# Designing an antibody Fv against a dATP/dGTP diphosphohydrolase N-terminal domain-containing protein

The target was a dATP/dGTP diphosphohydrolase N-terminal domain-containing protein.

Target sequence: MSTKTKMKPLPKWFNGDVYPKGGTVENIFTGEPAELNANELSMYDLIMGLTMILERTGYRSEKLMKDHRRGLDWFRRANALAYMILLD

Starting Fv, numbered sequentially along each chain: VH: EVQLVQSGAEVKKPGESLKISCKGSGYSFDYSLVGWVRQMPGKGLEWMGVIFPEISYTRYSPSFQGQVTISADKSISTAYLQWSSLKASDTAMYYCARDSLAAHTIYADNGGVVWGKGTTVTVSS VL: QSVLTQPPSASGTPGQRVTISCSGSSSNFEGYYIYWYQQLPGTAPKLFIYRNNLRPSGVPDRFSGSKSGTSASLAISGLRSEDEADYYCAAAPPSVDTTVFGTGTKVTVL

Co-folded model of the target and the binder:
Amino acid sequence: MSTKTKMKPLPKWFNGDVYPKGGTVENIFTGEPAELNANELSMYDLIMGLTMILERTGYRSEKLMKDHRRGLDWFRRANALAYMILLD
Amino acid sequence: EVQLVQSGAEVKKPGESLKISCKGSGYSFDYSLVGWVRQMPGKGLEWMGVIFPEISYTRYSPSFQGQVTISADKSISTAYLQWSSLKASDTAMYYCARDSLAAHTIYADNGGVVWGKGTTVTVSS
Amino acid sequence: QSVLTQPPSASGTPGQRVTISCSGSSSNFEGYYIYWYQQLPGTAPKLFIYRNNLRPSGVPDRFSGSKSGTSASLAISGLRSEDEADYYCAAAPPSVDTTVFGTGTKVTVL
Repeated sequence: MSTKTKMKPLPKWFNGDVYPKGGTVENIFTGEPAELNANELSMYDLIMGLTMILERTGYRSEKLMKDHRRGLDWFRRANALAYMILLD
Repeated sequence: EVQLVQSGAEVKKPGESLKISCKGSGYSFDYSLVGWVRQMPGKGLEWMGVIFPEISYTRYSPSFQGQVTISADKSISTAYLQWSSLKASDTAMYYCARDSLAAHTIYADNGGVVWGKGTTVTVSS
Repeated sequence: QSVLTQPPSASGTPGQRVTISCSGSSSNFEGYYIYWYQQLPGTAPKLFIYRNNLRPSGVPDRFSGSKSGTSASLAISGLRSEDEADYYCAAAPPSVDTTVFGTGTKVTVL
């Protein structure tokens, strides 16, 4: 078993759903694809869910806003190309 | 493993109050919405409302607004459904269901959705 | 309050294909995901299709879902006696802070 390449570990603050496998995700507006590993996919789903609930609730939670910002920062460092495609 | 454990069956009289519970395990309340669904005997599923416990954000179906109270205690990962004065027409099965905030990709194994087994509430004189 | 429309019943013999429709409006379909639940007598609903056409782990691939416009469909190919149950569609936005259920369809295996 090779361990030469590892995906960036999810941060300790992460409490979203953790997926066993990655996959290809498309930008919801442009259709451009990006390939994500399992942890990037897990964080992507949390970022998208936080965006939507924060917009729906008028940005009421400092915790959720902080998690959203930290999630974006983590994702950009984990996969800058996918960040530009999916989250720009 | 994500599980929802609902409180036991209730037999009540009209006019009594009631609070039933839905306790989660295997997941964090931080990013979860907990919904309540009524099913009257022999009838279909009816969405009652939802709570996002992290900020106590609630939303009710228009049919249930003012009829029940949905609440949560984040510290024990538990959501509640509550009546101040039960009616015979409240006789039903009540399910809780957890939804993940992040229910958008094709890679969520269960769509972020988990159901409890239900709580039977019987209201009769 | 809005509700999604389903036929009250559908039937088939073992091995046949059965389809169940689910009709809504633009207000509960545009930008919403469609879910399908199976409910066996005396049990909680079980998710069979999420996000229009995806199957959770453990759901046989003979179950398939689709969404087009303000209509959705559940198809059961290779019908089996254990498929006899009630089936509900549901629609929810990606924020999942509201849900509309369908009226339910009783599937009978003849």

All structures and shifts in binding described here were computational predictions, and none was checked by experiment.

## Heavy A102→K and light D97→A

The variant with heavy A102→K and light D97→A was predicted to underperform the starting design. In CDR-H3, the lysine stayed against target D45 but lost the alanine's contact with L46, and nearby heavy H104 left target M48 and M52. In CDR-L3, the salt bridge to target R56 disappeared. Either crowding by the lysine or the missing charge pair could have been responsible.

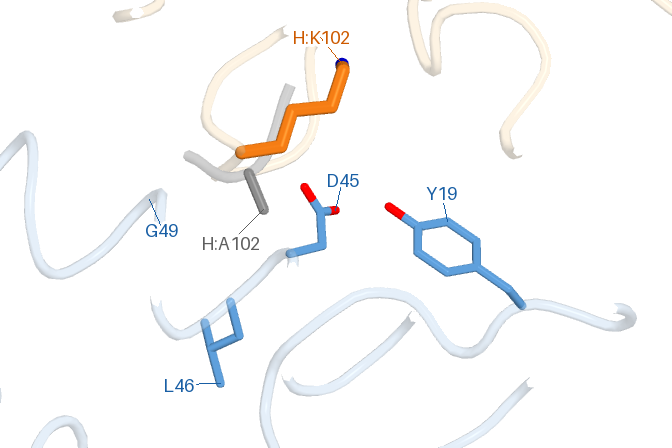
Heavy A102→K beside target Y19, D45, L46 and G49, with the old side chain gray, the new one orange and target residues blue. Throughout, dashed lines are the polar contacts of just the one model drawn; the text goes by what most predictions agree on, which may be fewer bonds.

## Heavy S100→Y and heavy Y107→Q

Introducing heavy S100→Y and Y107→Q left predicted binding about the same. Like the serine, heavy Y100 hydrogen-bonded to target D17, now through that residue's backbone. Heavy Q107 retained target L41 and exchanged a hydrogen bond to the T24 backbone for one to G22. Both CDR-H3 positions seemed to accept alternative polar contacts, but neither change was kept.

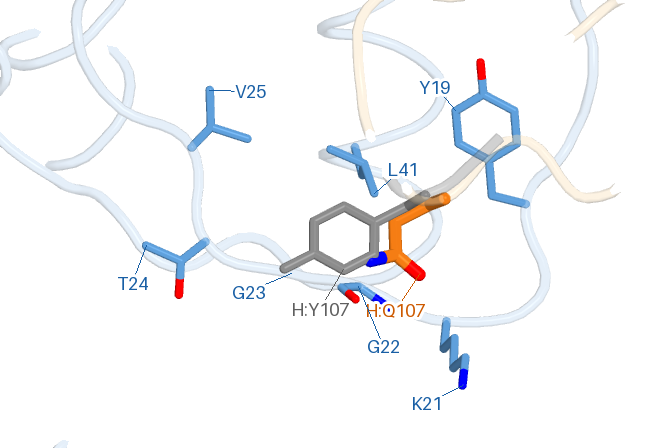
Heavy Y107→Q with target Y19, G22, T24 and L41.

## Heavy Y31→L and heavy F52→V

With heavy Y31→L and F52→V, the modelled complex was probably far looser than the running best. The CDR-H1 tyrosine had lain against target N15, L46, L50 and L64 and hydrogen-bonded to D67, while the CDR-H2 phenylalanine covered target I53 and L64. The variant could not be placed reliably, so poorer coverage of this hydrophobic surface by smaller side chains remained an inference.

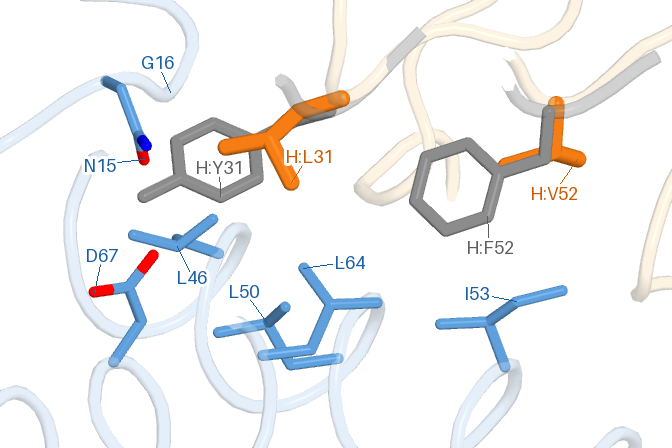
Heavy Y31→L and F52→V with target N15, L46, L50, I53, L64 and D67.

## Heavy T105→S and light S95→L

Heavy T105→S with light S95→L was expected to strengthen the complex, and this variant became the running best. Heavy S105 gave up the threonine's packing against target L41, Y44 and D45, but kept the hydrogen bond to D45 and added another from its own backbone. Light L95 settled against target M52, I53 and R56, which the serine had only grazed. Burial of that helical surface, the extra hydrogen bond, or both may have helped.

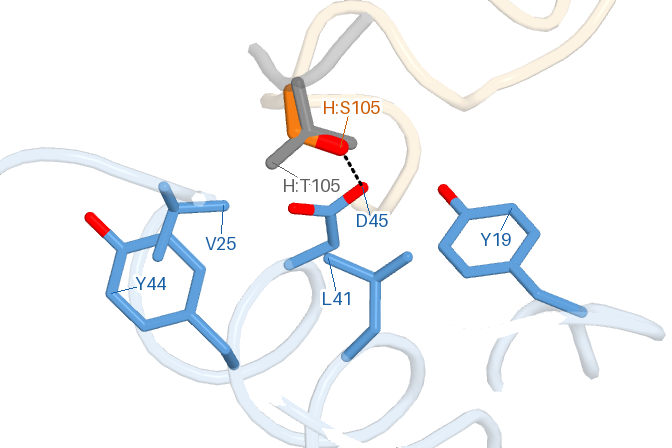
Heavy T105→S with target Y19, L41, Y44 and D45.

## Heavy Y57→F and heavy S105→D

Predicted engagement with the target likely faded with heavy Y57→F and S105→D. Without its hydroxyl, the CDR-H2 ring kept target T57 but lost I53 and R56. Heavy D105 made no lasting contact, forfeiting both hydrogen bonds to target D45. Repulsion between the two carboxylates was a plausible cause, though it could not be separated from the lost ring contacts.

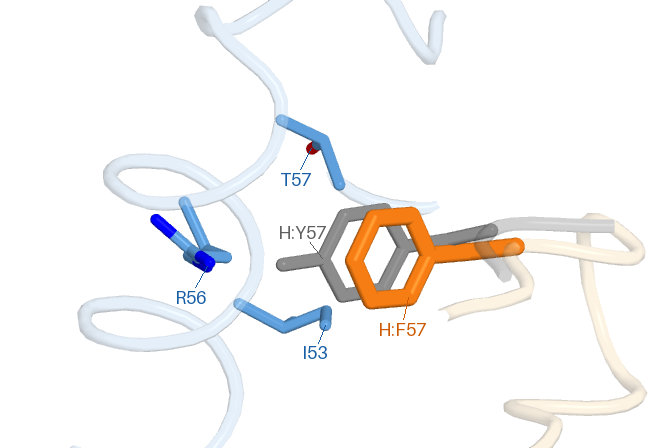
Heavy Y57→F with target I53, R56 and T57.

## Heavy A103→F and light L95→D

The heavy A103→F, light L95→D variant was computed to bind far worse. The phenylalanine reached target M52, whereas the alanine had only brushed D17, Y19 and D45. Light D95 formed a salt bridge with target R56 but surrendered the leucine's packing against M52, I53 and R56. The new charge pair may have been poor compensation for hydrophobic burial, and the bulky ring may also have disturbed CDR-H3.

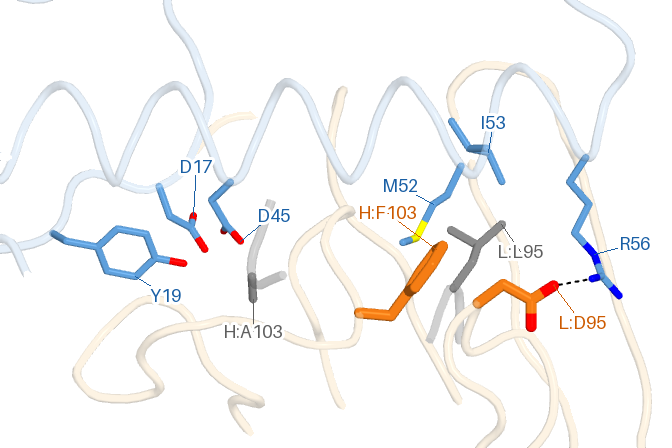
Light L95→D and heavy A103→F with target D45, M52, I53 and R56.

## Heavy S28→N and heavy I106→K

With heavy S28→N and I106→K, the binder was predicted to outperform the running best, and both changes were carried forward. The CDR-H1 asparagine rested on target N15, as the serine had. In CDR-H3, lysine replaced an isoleucine that had no stable partner and formed a salt bridge with target E26. This was the clearest new interaction, although heavy Y31 also gained a hydrogen bond to target K63 and neither change was tried alone.

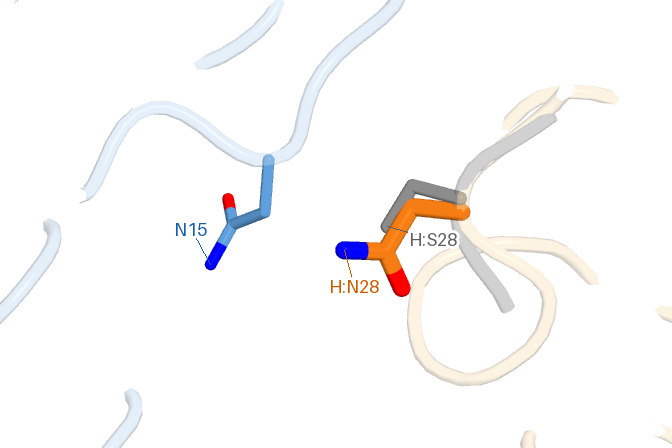
Heavy S28→N beside target N15.

## Heavy S100→T and heavy H104→S

Introducing heavy S100→T and H104→S left modelled binding essentially intact, and the running best stood. Threonine, another small hydroxyl residue, preserved the hydrogen bond to target D17. Heavy S104 lost the histidine's contacts with target M48 and M52, suggesting that these were dispensable.

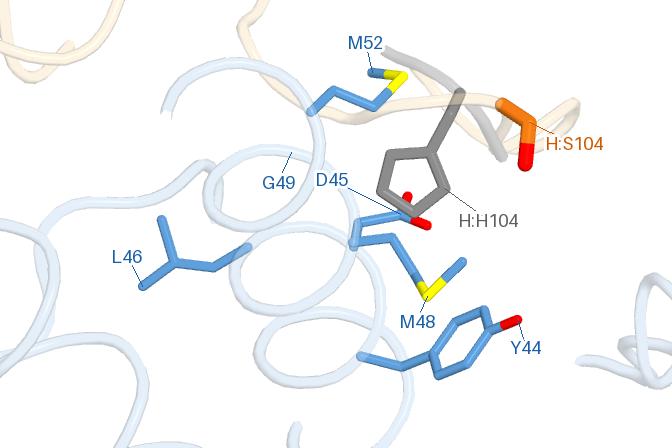
Heavy H104→S with target D45, M48 and M52.

## Heavy H104→N and light P94→K

Heavy H104→N with light P94→K was probably indistinguishable from the running best in predicted binding, and was not retained. The asparagine left target M48 and M52 and only skimmed D45. The lysine lay against target M52 as the proline had, perhaps using its aliphatic stem to cover the same surface.

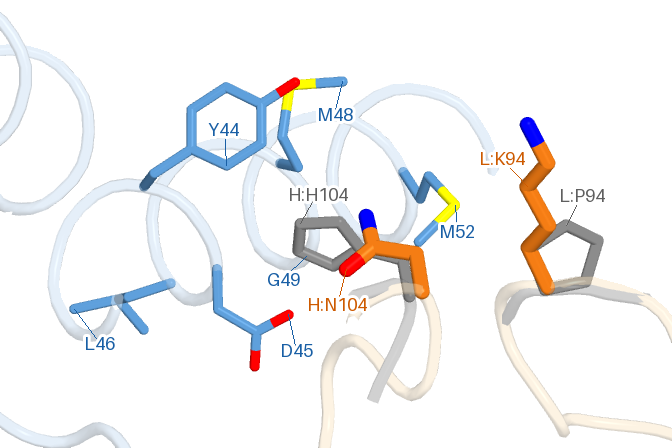
Heavy H104→N and light P94→K with target D45, M48 and M52.

## Heavy L101→T and heavy S105→N

Heavy L101→T with S105→N was expected to leave the complex about as stable, and was set aside. The threonine kept target G49 but lost the leucine's reach to L50 and I53. Heavy N105 hydrogen-bonded to target Y19 and D45, which the serine touched only lightly in the running best. A polar gain may have offset a hydrophobic loss.

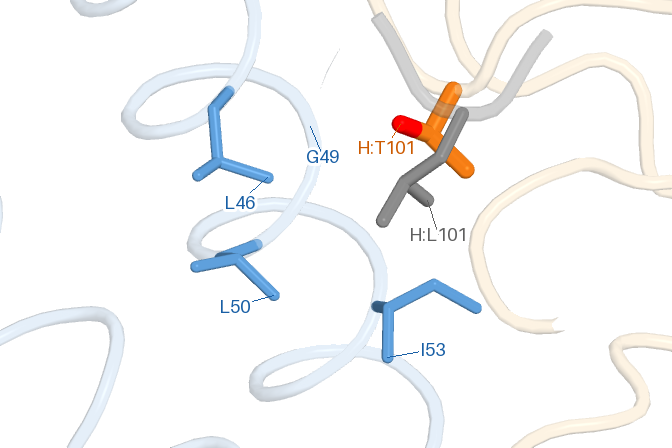
Heavy L101→T with target L46, G49, L50 and I53.

## Heavy N28→Q and heavy Y31→W

Computed engagement likely remained steady with heavy N28→Q and Y31→W, so the running best stayed. The glutamine still met target N15. Tryptophan lost the tyrosine's hydrogen bonds to target K63 and D67 and its contact with L64, but lay against N15, L46, L50 and D67. A broad aromatic face therefore seemed more important here than the hydroxyl.

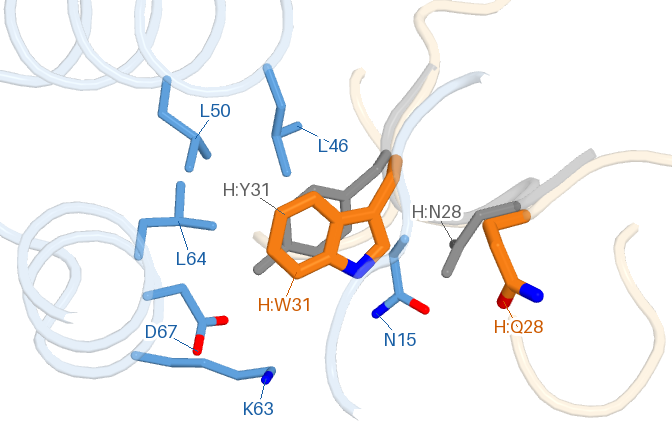
Heavy Y31→W and N28→Q with target N15, L46, L50, K63, L64 and D67.

## Heavy N28→Y and heavy S105→Y

The heavy N28→Y, S105→Y variant was predicted to bind about as well, and was not adopted. Heavy Y28 maintained the contact with target N15. Heavy Y105 found no consistent partner, but the serine's contacts with target Y19, L41 and D45 had already been faint, so there was apparently little to lose.

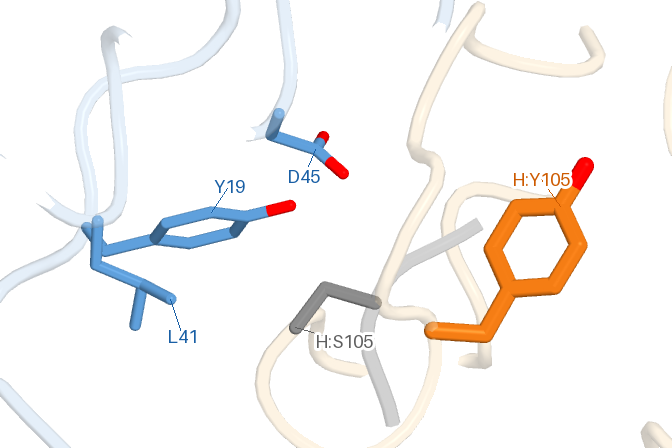
Heavy S105→Y with target Y19, L41 and D45.

## Heavy E54→Q and heavy S100→D

Carrying heavy E54→Q and S100→D, the binder underperformed the running best in the predictions. The CDR-H2 glutamate had rested against target K63, which the neutral glutamine scarcely reached. Heavy D100 replaced a hydrogen bond to target D17 with a negative charge close to that carboxylate. Both changes plausibly worsened the electrostatic match.

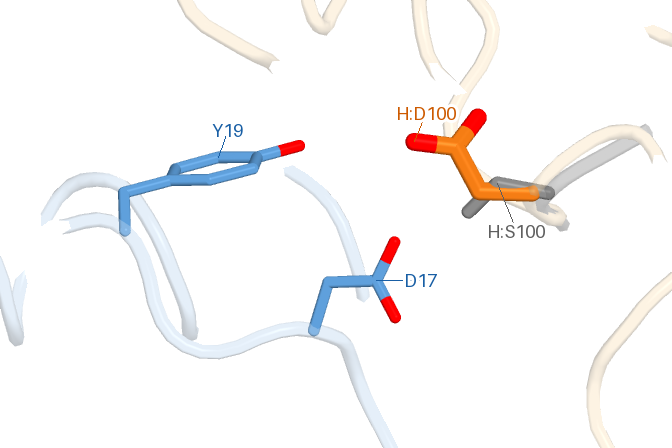
Heavy S100→D with target D17 and Y19.

## Heavy F52→W and heavy H104→N

Introducing heavy F52→W and H104→N sharply lowered predicted binding. Tryptophan held target I53 but lost L64, and neighbouring heavy I55 lost target T57 and L64. The asparagine kept target M48, lost M52 and hydrogen-bonded to D45. Since heavy N104 had been tolerated in another pairing, an oversized ring disrupting CDR-H2 packing was the likelier explanation.

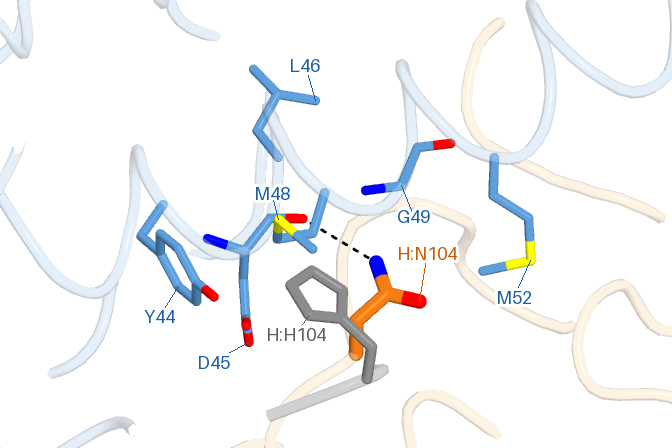
Heavy H104→N with target D45, M48 and M52.

## Heavy D99→F and heavy S100→T

With heavy D99→F and S100→T, the modelled complex was probably tighter, and the variant became the running best. Neither aspartate nor phenylalanine at heavy 99 held a target contact, and the threonine preserved the serine's hydrogen bond to target D17. The contacts did not explain the gain. Removing an acid from a loop facing acidic residues, or reshaping that loop, remained possibilities.

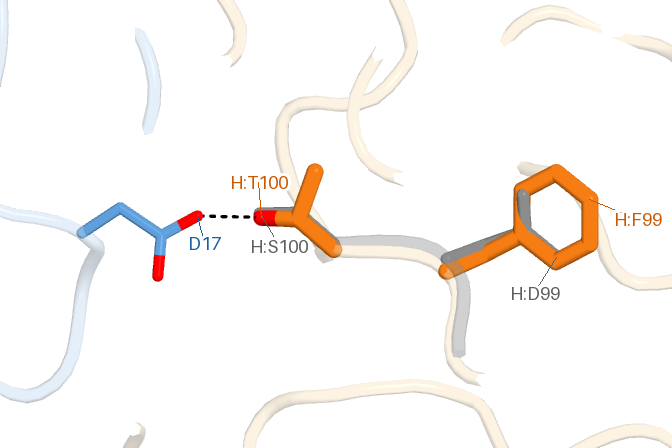
Heavy S100→T and D99→F with target D17.

## Heavy Y57→L and light P94→E

Heavy Y57→L with light P94→E was expected to weaken the complex. The tyrosine had spanned target I53, R56 and T57, whereas leucine only grazed I53 and T57. The glutamate kept the proline's contact with target M52. Reduced coverage of the helix could have accounted for the decline, as could an acid placed against methionine.

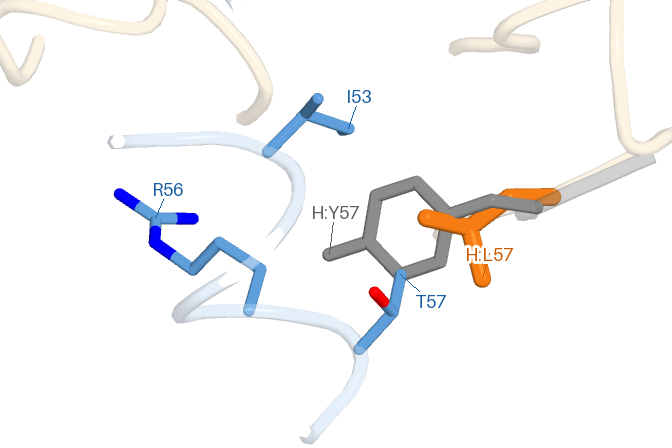
Heavy Y57→L with target I53, R56 and T57.

## Heavy R98→K and heavy A108→V

Predicted engagement likely diminished with heavy R98→K and A108→V. Lysine preserved the salt bridge to target D17, and valine made fuller contact with target Y19 than alanine had. Elsewhere, heavy L101 lost target I53 and heavy H104 lost target D45. These conservative changes may have shifted CDR-H3 despite their sound local contacts.

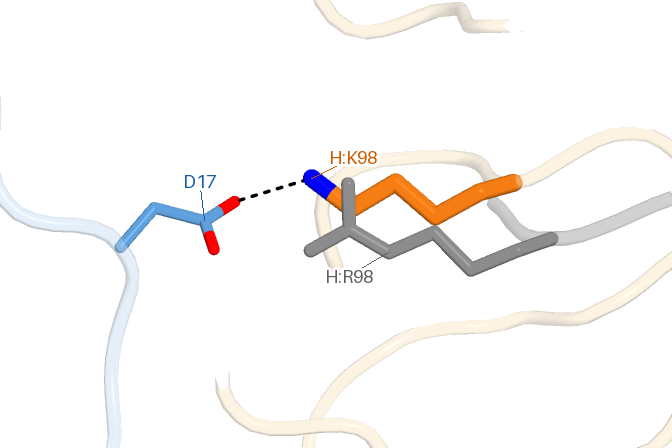
Heavy R98→K beside target D17.

## Heavy Y27→K and light D97→S

The heavy Y27→K, light D97→S variant was computed to bind far worse. The lysine hydrogen-bonded to the backbone of target K12, whereas the tyrosine had made no persistent target contact, but adjacent heavy N28 lost its packing against target N15. Light S97 reduced the salt bridge with target R56 to a hydrogen bond. The lost charge pair, a reshaped CDR-H1, or both may have been costly.

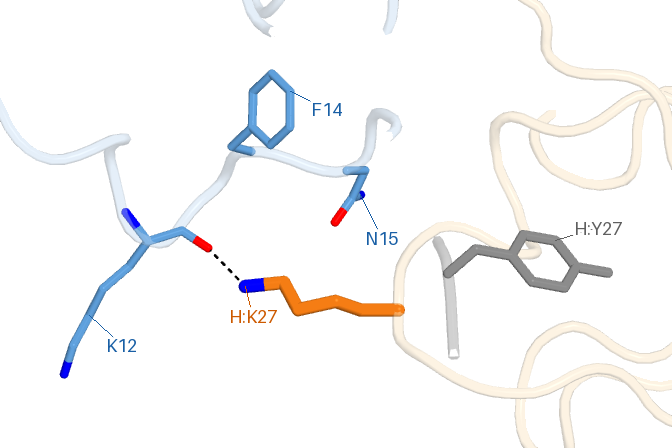
Heavy Y27→K with target K12, F14 and N15, the old binder superimposed on the new pose.

## The final design

The best design overall combined heavy S28→N, D99→F, S100→T, T105→S and I106→K with light S95→L. It was predicted to bind far better than the start, and its interface was modelled with confidence.

Final sequence: VH: EVQLVQSGAEVKKPGESLKISCKGSGYNFDYSLVGWVRQMPGKGLEWMGVIFPEISYTRYSPSFQGQVTISADKSISTAYLQWSSLKASDTAMYYCARFTLAAHSKYADNGGVVWGKGTTVTVSS VL: QSVLTQPPSASGTPGQRVTISCSGSSSNFEGYYIYWYQQLPGTAPKLFIYRNNLRPSGVPDRFSGSKSGTSASLAISGLRSEDEADYYCAAAPPLVDTTVFGTGTKVTVL

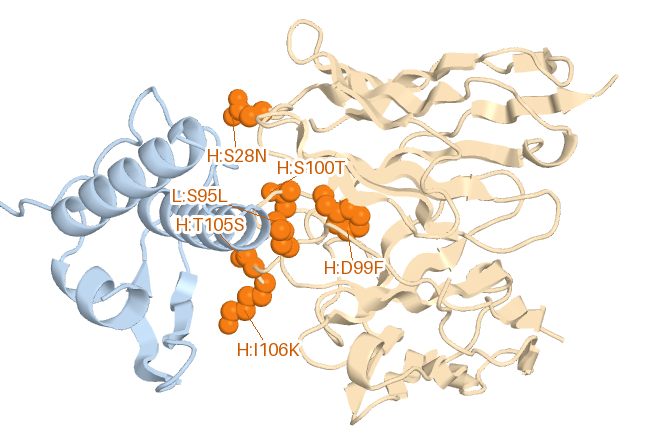
The whole final complex, with the target pale blue, the binder pale orange and side chains that differ from the start as orange spheres.

## What the predictions favored

On the hydrophobic helical surface around target L50, M52, I53 and L64, the predictions favored well-fitted nonpolar side chains: tyrosine or tryptophan at heavy 31, phenylalanine at heavy 52, tyrosine at heavy 57 and leucine at light 95. Around this core they favored complementary charges, pairing heavy R98 with target D17, heavy K106 with target E26 and light D97 with target R56. A neutral hydrogen-bond donor suited heavy 100, and the best design had threonine there beside phenylalanine at heavy 99. Heavy 28, 104 and 105 accepted several uncharged replacements.

Because changes came in pairs, these individual preferences were inferences. The predictions disfavored variants that put aspartate near the target's acids at heavy 100 or 105, or on the hydrophobic patch at light 95. They also went against variants that removed the charge at light 97, enlarged the alanines at heavy 102, 103 or 108, replaced heavy Y27 or Y57, or made heavy F52 either smaller or larger.